# Designing an antibody against GrlR

A tryptophan on a target strand, next to an aspartate-bearing loop, marks this site on GrlR, a negative regulator of type III secretion from Roseovarius. All structures and binding outcomes here come from computation, not experiment.

Target: MSHKTDGTYTVQFKSAQDWGAGVITLKDLQLTGGDSGYIFTGSFREVGSRLAGTVKVEQHVAGYPSIFGHSVGQVFDLDLDGQFDGDVVLFNGHVRGQDHLEIQIQLSRAKPLAAE

Starting antibody Fv: VH: DVQLQESGPSLVKPSQTLSLTCSVTGDTRGNRFWSWIRKFPGNRLEYMGYVLSDGSTDYNPSLKSRISITRDTSKNQYYLDLNSVTTEDTATYYCANQNRGYWGQGTLVTVSA VL: DIVLTQSPATLSVTPGNSVSLSCRASQSVYWSLHWYQQKSHESPRLLIKAADIRASGIPSRFSGSGSGTDFTLSINSVETEDFGMYFCQQSLSVPFTFGGGTKLEIK

In silico complex, binder last:
């Protein structure tokens, strides 16, 4: 049984310092994806009408810049709280253990692959 | 830094396919969206569409029956094909990396019999 | 399509004075709004990304603010090199539309 959020999304994410974009897939509230320098993996649960969860961010290209600059290492976790706004899923959160490093995330559904 | 360069014909006849190449040099890390934008006479900018590094595309609905954006990652090249052009397609065409704000210098394409 | 309406269409200013340029979206774009400068015969130059983050190399007299549907580009103490066209662009949904522009000219 598929979850209503299952699919591929373009992701946009913003900190106080910078913004970036990538691609992610949600399957049964499990997140996988990345951008050119980082791998994203995570899981969410429904809390009422919202999503709550964590995403691990792991650098796979040495020296790839982060939207948090030098405030984070090569691997870090994000604590996220999300809600739906029409066709967009919005998350707010922070780097785990560093509450001042805030992040805003927007997921927009990407065009589905043909033949499904 | 990243440098983008458009190339292709400056004159195309109506009903033909307009084909342009964007050649990219420099550090492309962190750059995901490779876009084509055009500027009409009169300074109106129109977003045409993008291709992601994985080949996925999304196009301006007004063009989606005529447009194709593709890439060759081994050459760091991105391509625009616009079919069945008319004189209304006369514009300066830019390739751009949207999330870093890098733009090519633009190439004027005139569609004329 | 998300329509971006820029005002004023033309803004005449004496160098040294401060100005604000407006961009209004037909629906919320959250923070997905960017500002560009384009001078004659040049490619657009990114000034402000994601509503309020100054792009690399952009002087501190440029700043952005706003969210949702209303966005402002502020230029403190305009310099002669700042005259030209200014465009906003949204990146929430394709087509990533541009505003019609504001021409900043010497008074």

Binder residues are marked HC (heavy chain) or LC (light chain) and numbered sequentially along each chain; unmarked residues are the target's. Each trial mutates the template, the best design so far, and is compared with it. Mutations carry forward only where stated.

## Around Trp19 and Gln12

Problem 1. HC Gly30 hydrogen-bonds to Tyr64, while LC Lys49 pairs with Asp18 and lies against Trp19. What happens with arginine in place of the glycine and phenylalanine in place of the lysine?

Solution. The pair is computed to be unfavorable. Phenylalanine touches both partners but cannot form the salt bridge, and arginine loses the Tyr64 bond. Either loss may be responsible.

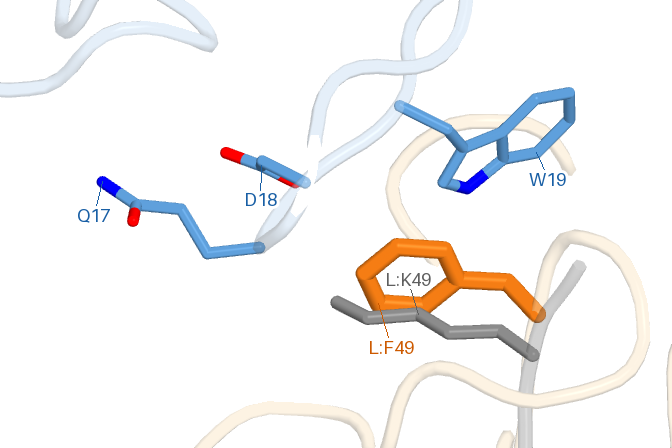
Phenylalanine in place of LC Lys49 near Asp18 and Trp19, with the old side chain gray, the new orange and the target blue. Each close-up shows one of several predicted models, with close polar atoms joined by dashes; the text counts only contacts that most of the models share.

Problem 2. HC Phe33 covers Thr10 and Ala21, and LC Ser91 bonds twice to Gln12. What about tyrosine and aspartate, respectively, plus serine in place of HC Gly30?

Solution. A weaker binder is expected. Serine keeps the Tyr64 bond, but tyrosine only grazes its partners and aspartate retains just the backbone bond. A charge beside Gln12 may be costly.

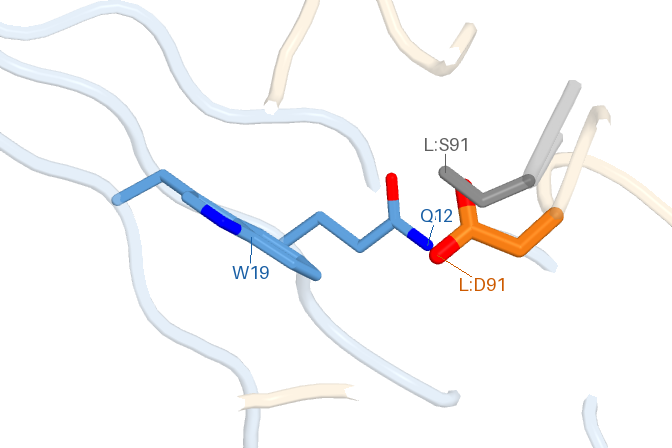
Aspartate in place of LC Ser91, with Gln12 and Trp19.

Problem 3. How does threonine in place of LC Ser91 fare alongside tyrosine in place of HC Gln98, which has no steady contact?

Solution. This is expected to enhance affinity and becomes the template. Threonine preserves both Gln12 bonds, while tyrosine reaches Trp19, plausibly adding aromatic packing.

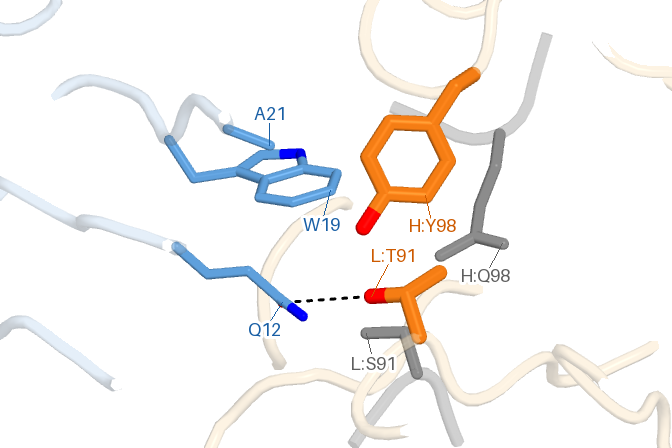
LC Thr91 and HC Tyr98, with Gln12, Trp19 and Ala21.

## The Ala21 strand and its neighbors

Problem 4. HC Arg32 contacts Asp35 and Ser36, and HC Phe33 now covers Ala21 and Gly22. What do isoleucine and tyrosine do in their respective places?

Solution. Predicted affinity holds steady. Isoleucine gives up a Ser36 bond but packs against Ala21 and Asp35, perhaps compensating. Tyrosine keeps Ala21.

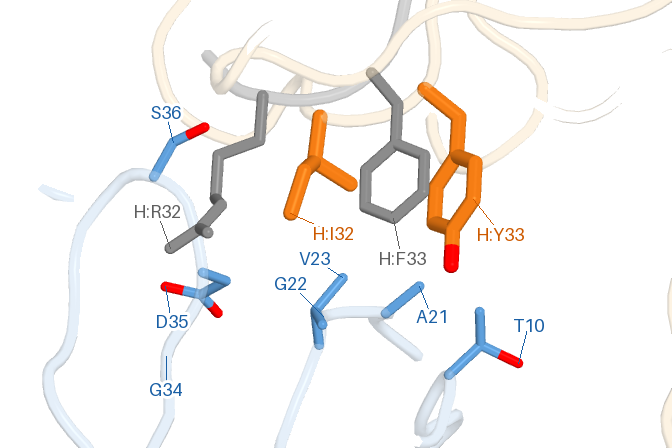
HC Ile32 and HC Tyr33, with Ala21, Gly22, Asp35 and Ser36.

Problem 5. What follows from asparagine in place of HC Arg29, which brushes Val61, and alanine in place of LC Thr91, Gln12's partner?

Solution. The change is computed to be neutral. Asparagine rests on Val61, and alanine keeps the backbone bond to Gln12, suggesting the hydroxyl is dispensable.

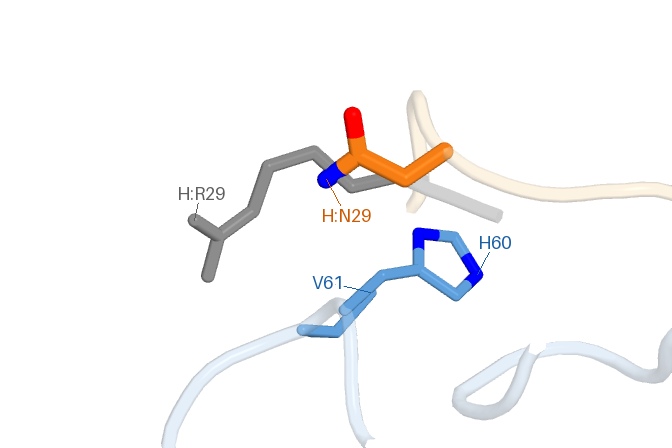
HC Asn29 near His60 and Val61, with the old binder overlaid on the new pose.

Problem 6. HC Phe33 covers Ala21 and Gly22, HC Asn99 touches Trp19, and HC Gly101 lacks a steady partner. What about isoleucine, aspartate and leucine, respectively?

Solution. The trio is computed to be favorable and is carried forward. Isoleucine meets Thr10, aspartate touches Ala21 and bonds to Ser36, and leucine packs against Trp19 as HC Tyr98 loosens. Pairing a carboxylate with a hydroxyl and leucine with an indole probably helps, though no single mutation is isolated.

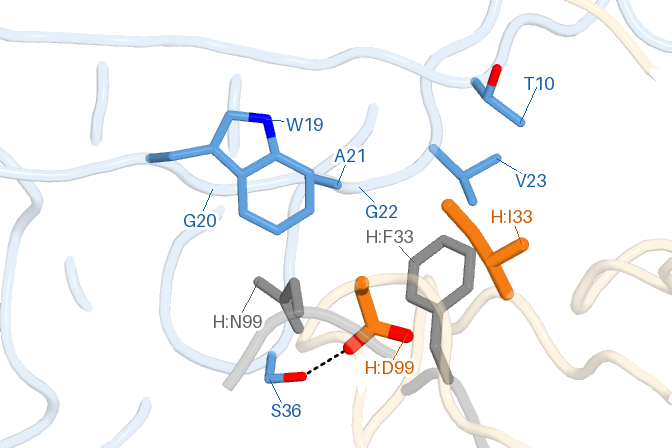
HC Ile33 and HC Asp99, with Thr10, Ala21 and Ser36.

## The Val88 edge and the Ser36 loop

Problem 7. LC Tyr30 bonds to Asp85 and touches Leu90; LC Leu92 rests on Val88. What happens with aspartate in place of the tyrosine and tryptophan in place of the leucine?

Solution. Affinity is expected to stay similar. Aspartate loses contact, but tryptophan covers Leu90 and Gln106, possibly offsetting the loss.

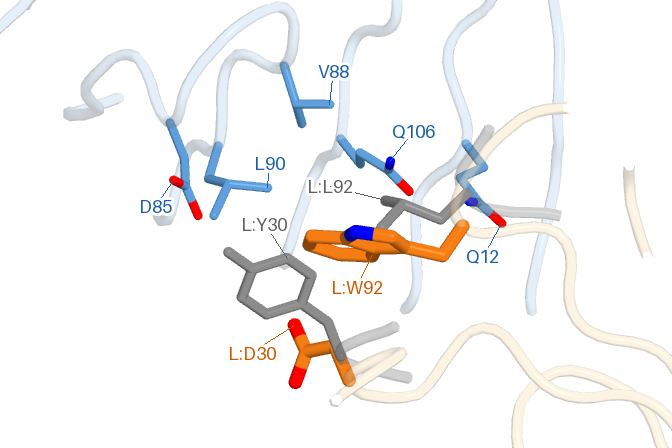
LC Asp30 and LC Trp92, with Asp85, Leu90 and Gln106.

Problem 8. HC Arg32 bonds to Ser36, HC Gly55 skims Leu113, and LC Leu92 contacts Val88 and Ser108. What about glutamine, alanine and threonine, respectively?

Solution. Little changes in predicted binding. Glutamine keeps the Ser36 bond, alanine still skims Leu113, and threonine keeps the backbone bond to Ser108. LC Tyr30 takes over Val88, which may compensate for the missing leucine.

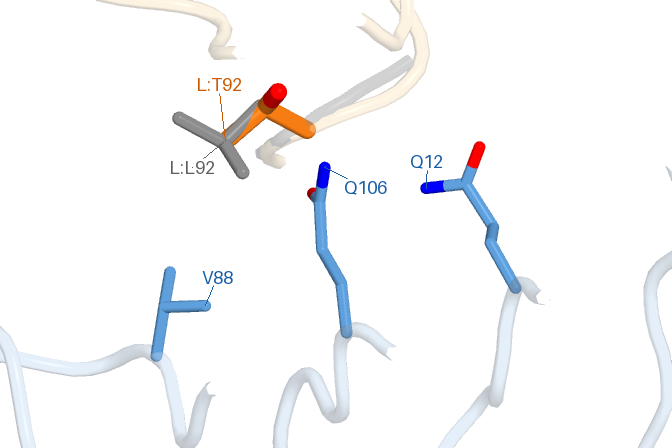
Threonine in place of LC Leu92, with Val88 and Gln106.

Problem 9. HC Arg29 touches Val61, and HC Asn31 touches Gly34. What comes of tryptophan and tyrosine in their respective places?

Solution. An equally strong binder is expected. Tryptophan reaches Asp35 and His60, and tyrosine spreads over Val23 and Gly33 through Asp35. Extra contact here apparently adds little.

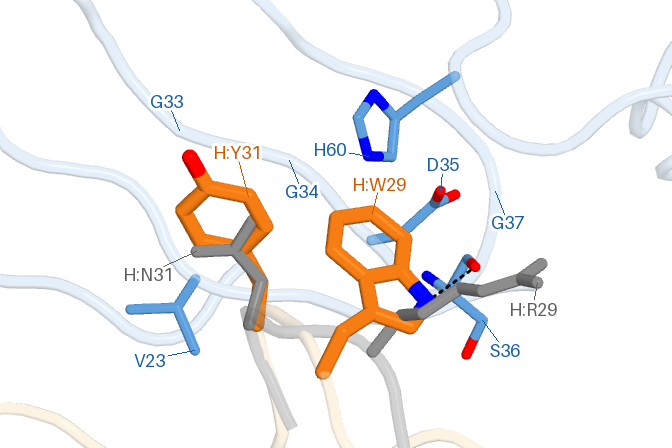
HC Trp29 and HC Tyr31, with Val23, Asp35 and His60.

Problem 10. What about alanine in place of HC Arg32, bonded to Ser36, and methionine in place of HC Tyr50, which covers Thr10 and Ala110?

Solution. The computed effect is negligible. Both new residues make only glancing contact, but HC Asn97 bonds to Ser36 and HC Asp99 to the Ala21 backbone, perhaps filling the gap.

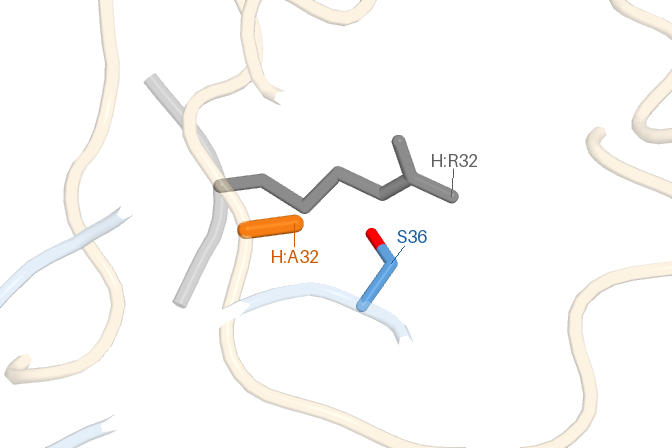
Alanine in place of HC Arg32, with Ser36.

Problem 11. What results from isoleucine in place of HC Asn31, against Gly34, and glutamate in place of LC Tyr30, bonded to Asp85?

Solution. Predicted affinity again stays level. Isoleucine adds packing and a backbone bond to Asp35. Glutamate bonds to Gln106 but approaches the like-charged Asp85, so gains and costs may cancel.

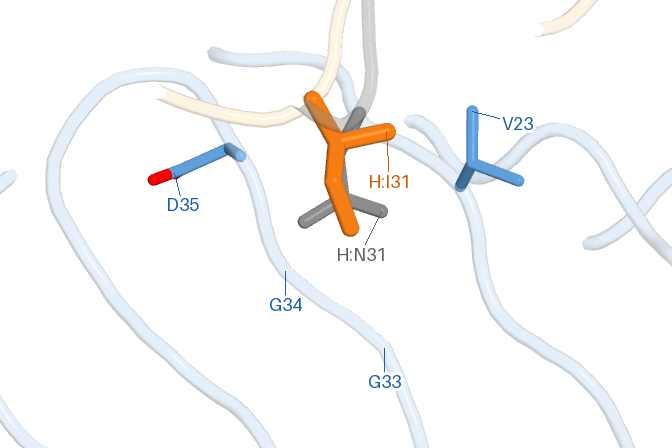
Isoleucine in place of HC Asn31, with Val23, Gly34 and Asp35.

## The Lys111 tail and the central strands

Problem 12. HC Asn31 touches Gly34, HC Asp58 pairs with Lys111, and HC Tyr98 grazes Trp19 and Ala21. How do aspartate, alanine and phenylalanine fare, respectively?

Solution. They are computed to be neutral. Aspartate bonds to Ser36, and phenylalanine meets Gln12 and Ala21. The Lys111 salt bridge disappears and seems expendable.

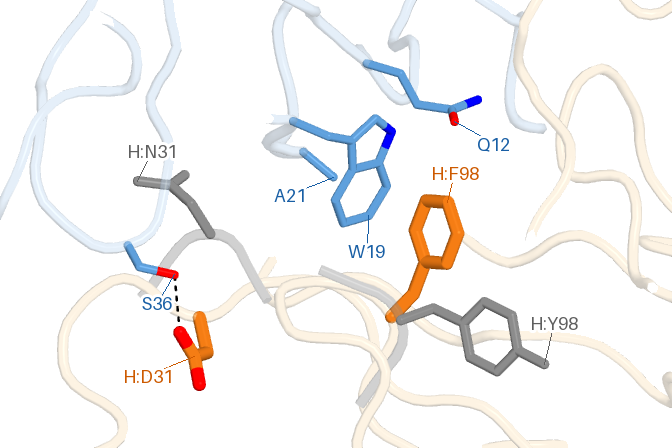
HC Asp31 and HC Phe98 near Gln12, Ala21 and Ser36, with the old binder overlaid on the new pose.

Problem 13. HC Gly55 skims Leu113, while LC Ala50 touches Lys14 and Trp19 and bonds to Lys14 through its backbone. What about lysine and isoleucine, respectively?

Solution. A much weaker binder is expected. Lysine finds no partner. Isoleucine keeps its packing but loses the bond, while LC Trp31 leaves Trp19 and LC Ile53 leaves Lys14. Crowding by isoleucine is plausible, though lysine may contribute.

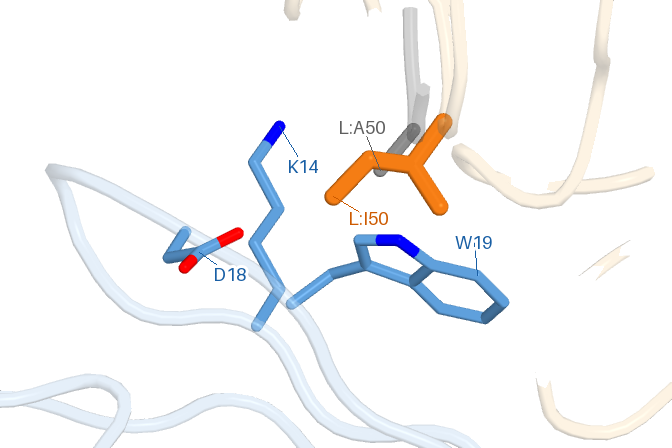
Isoleucine in place of LC Ala50, with Lys14, Asp18 and Trp19.

Problem 14. HC Leu52 covers Thr10 and Val23, HC Ser56 brushes Thr8 and the tail, and HC Thr57 bonds to the Lys111 backbone. What do histidine, leucine and glutamine do, respectively?

Solution. Expected affinity hardly moves. Histidine keeps Val23, leucine meets Thr8, and glutamine detaches. The Thr10 and tail contacts that vanish appear replaceable.

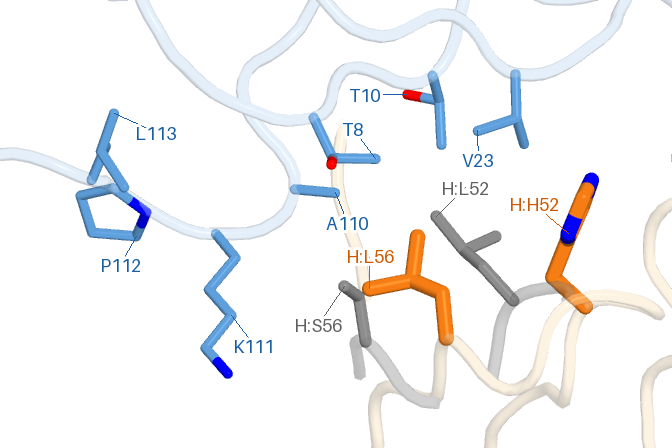
HC His52 and HC Leu56, with Thr8, Thr10 and Val23.

Problem 15. What happens with glycine in place of HC Asn31, against Gly34, and alanine in place of HC Asp58, Lys111's partner?

Solution. A stronger binder is expected, and it becomes the template. Both new residues merely skim the target, but HC Arg32 bonds to the Asp35 backbone and HC Ile33 gains Ala21. Since the alanine also appears in neutral trial 12, glycine may be letting its loop settle closer.

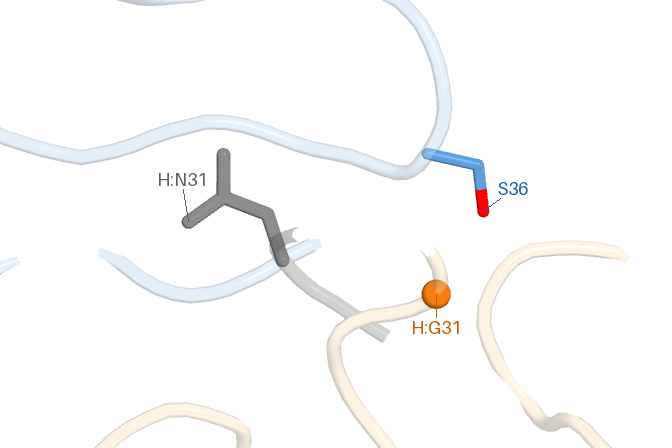
HC Gly31 near Ser36, with the old binder overlaid on the new pose.

Problem 16. HC Gly31 brushes Ser36, HC Asp99 bonds to Ala21 and Ser36, and HC Leu101 touches Trp19. What about serine in place of the glycine and tyrosine in place of both others?

Solution. This is expected to reduce affinity. Serine and HC Tyr101 keep similar contacts. HC Tyr99 bonds to Tyr64 but forfeits aspartate's bonds, and HC Arg100 loses its salt bridge to Asp18. These polar losses are likely contributors.

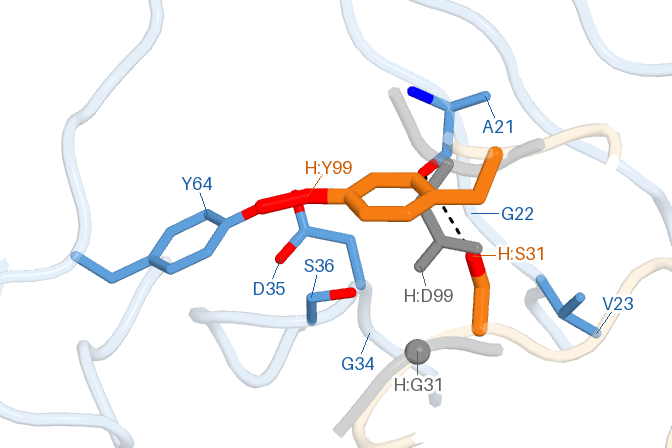
HC Ser31 and HC Tyr99, with Ala21, Ser36 and Tyr64.

Problem 17. What follows from tyrosine in place of HC Leu52, against Val23, and alanine in place of HC Tyr98, which grazes Trp19 and Ala21?

Solution. The combination is computed to be unfavorable. Direct contacts barely change and do not explain it. However, HC Ile33 and HC Asp99 lose interactions with Ala21, so the mutations may disturb nearby loops.

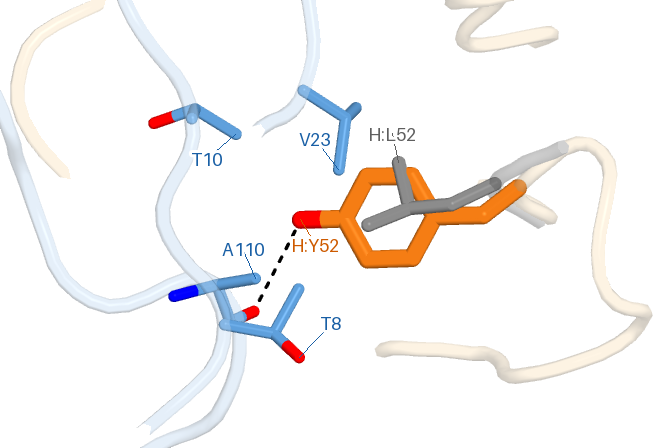
Tyrosine in place of HC Leu52, with Thr10 and Val23.

## What the target wants

The best design comes from trial 15 and is expected to bind far more strongly than the start. It carries HC Gly31, HC Ile33, HC Ala58, HC Tyr98, HC Asp99, HC Leu101 and LC Thr91.

Final design: VH: DVQLQESGPSLVKPSQTLSLTCSVTGDTRGGRIWSWIRKFPGNRLEYMGYVLSDGSTAYNPSLKSRISITRDTSKNQYYLDLNSVTTEDTATYYCANYDRLYWGQGTLVTVSA VL: DIVLTQSPATLSVTPGNSVSLSCRASQSVYWSLHWYQQKSHESPRLLIKAADIRASGIPSRFSGSGSGTDFTLSINSVETEDFGMYFCQQTLSVPFTFGGGTKLEIK

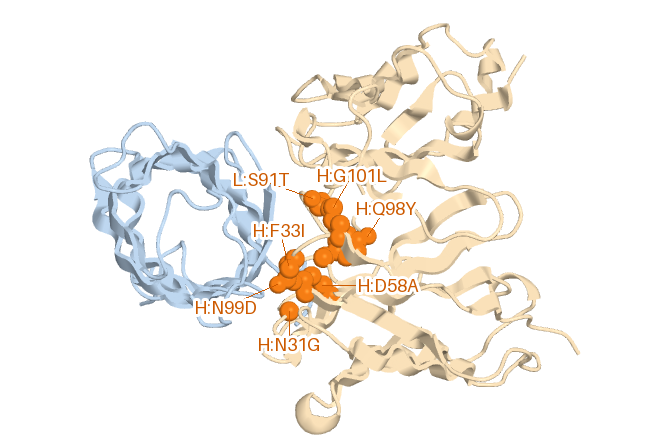
The final complex, with the target pale blue, the binder pale orange and the changed side chains as orange spheres.

The predictions favor surrounding Trp19 with LC Trp31, LC His34, a small LC Ala50 and nonpolar HC Leu101. Nearby charges are matched: LC Lys49 and HC Arg100 with Asp18, and LC Asp52 with Lys14. Gln12 suits a small, uncharged residue at LC position 91. Along Ala21 to Val23 and the Ser36 loop, the favored combination is flexible HC Gly31, aliphatic HC Ile33 and hydrogen-bonding HC Asp99, with an aromatic at HC position 98.

The Val88 edge and Lys111 tail tolerate varied chemistry. Although each is tested only alongside other mutations, the predictions argue against bulk at LC position 50, removing the charge of LC Lys49, aspartate at LC position 91, and trading HC Asp99's hydrogen bonds for a large ring.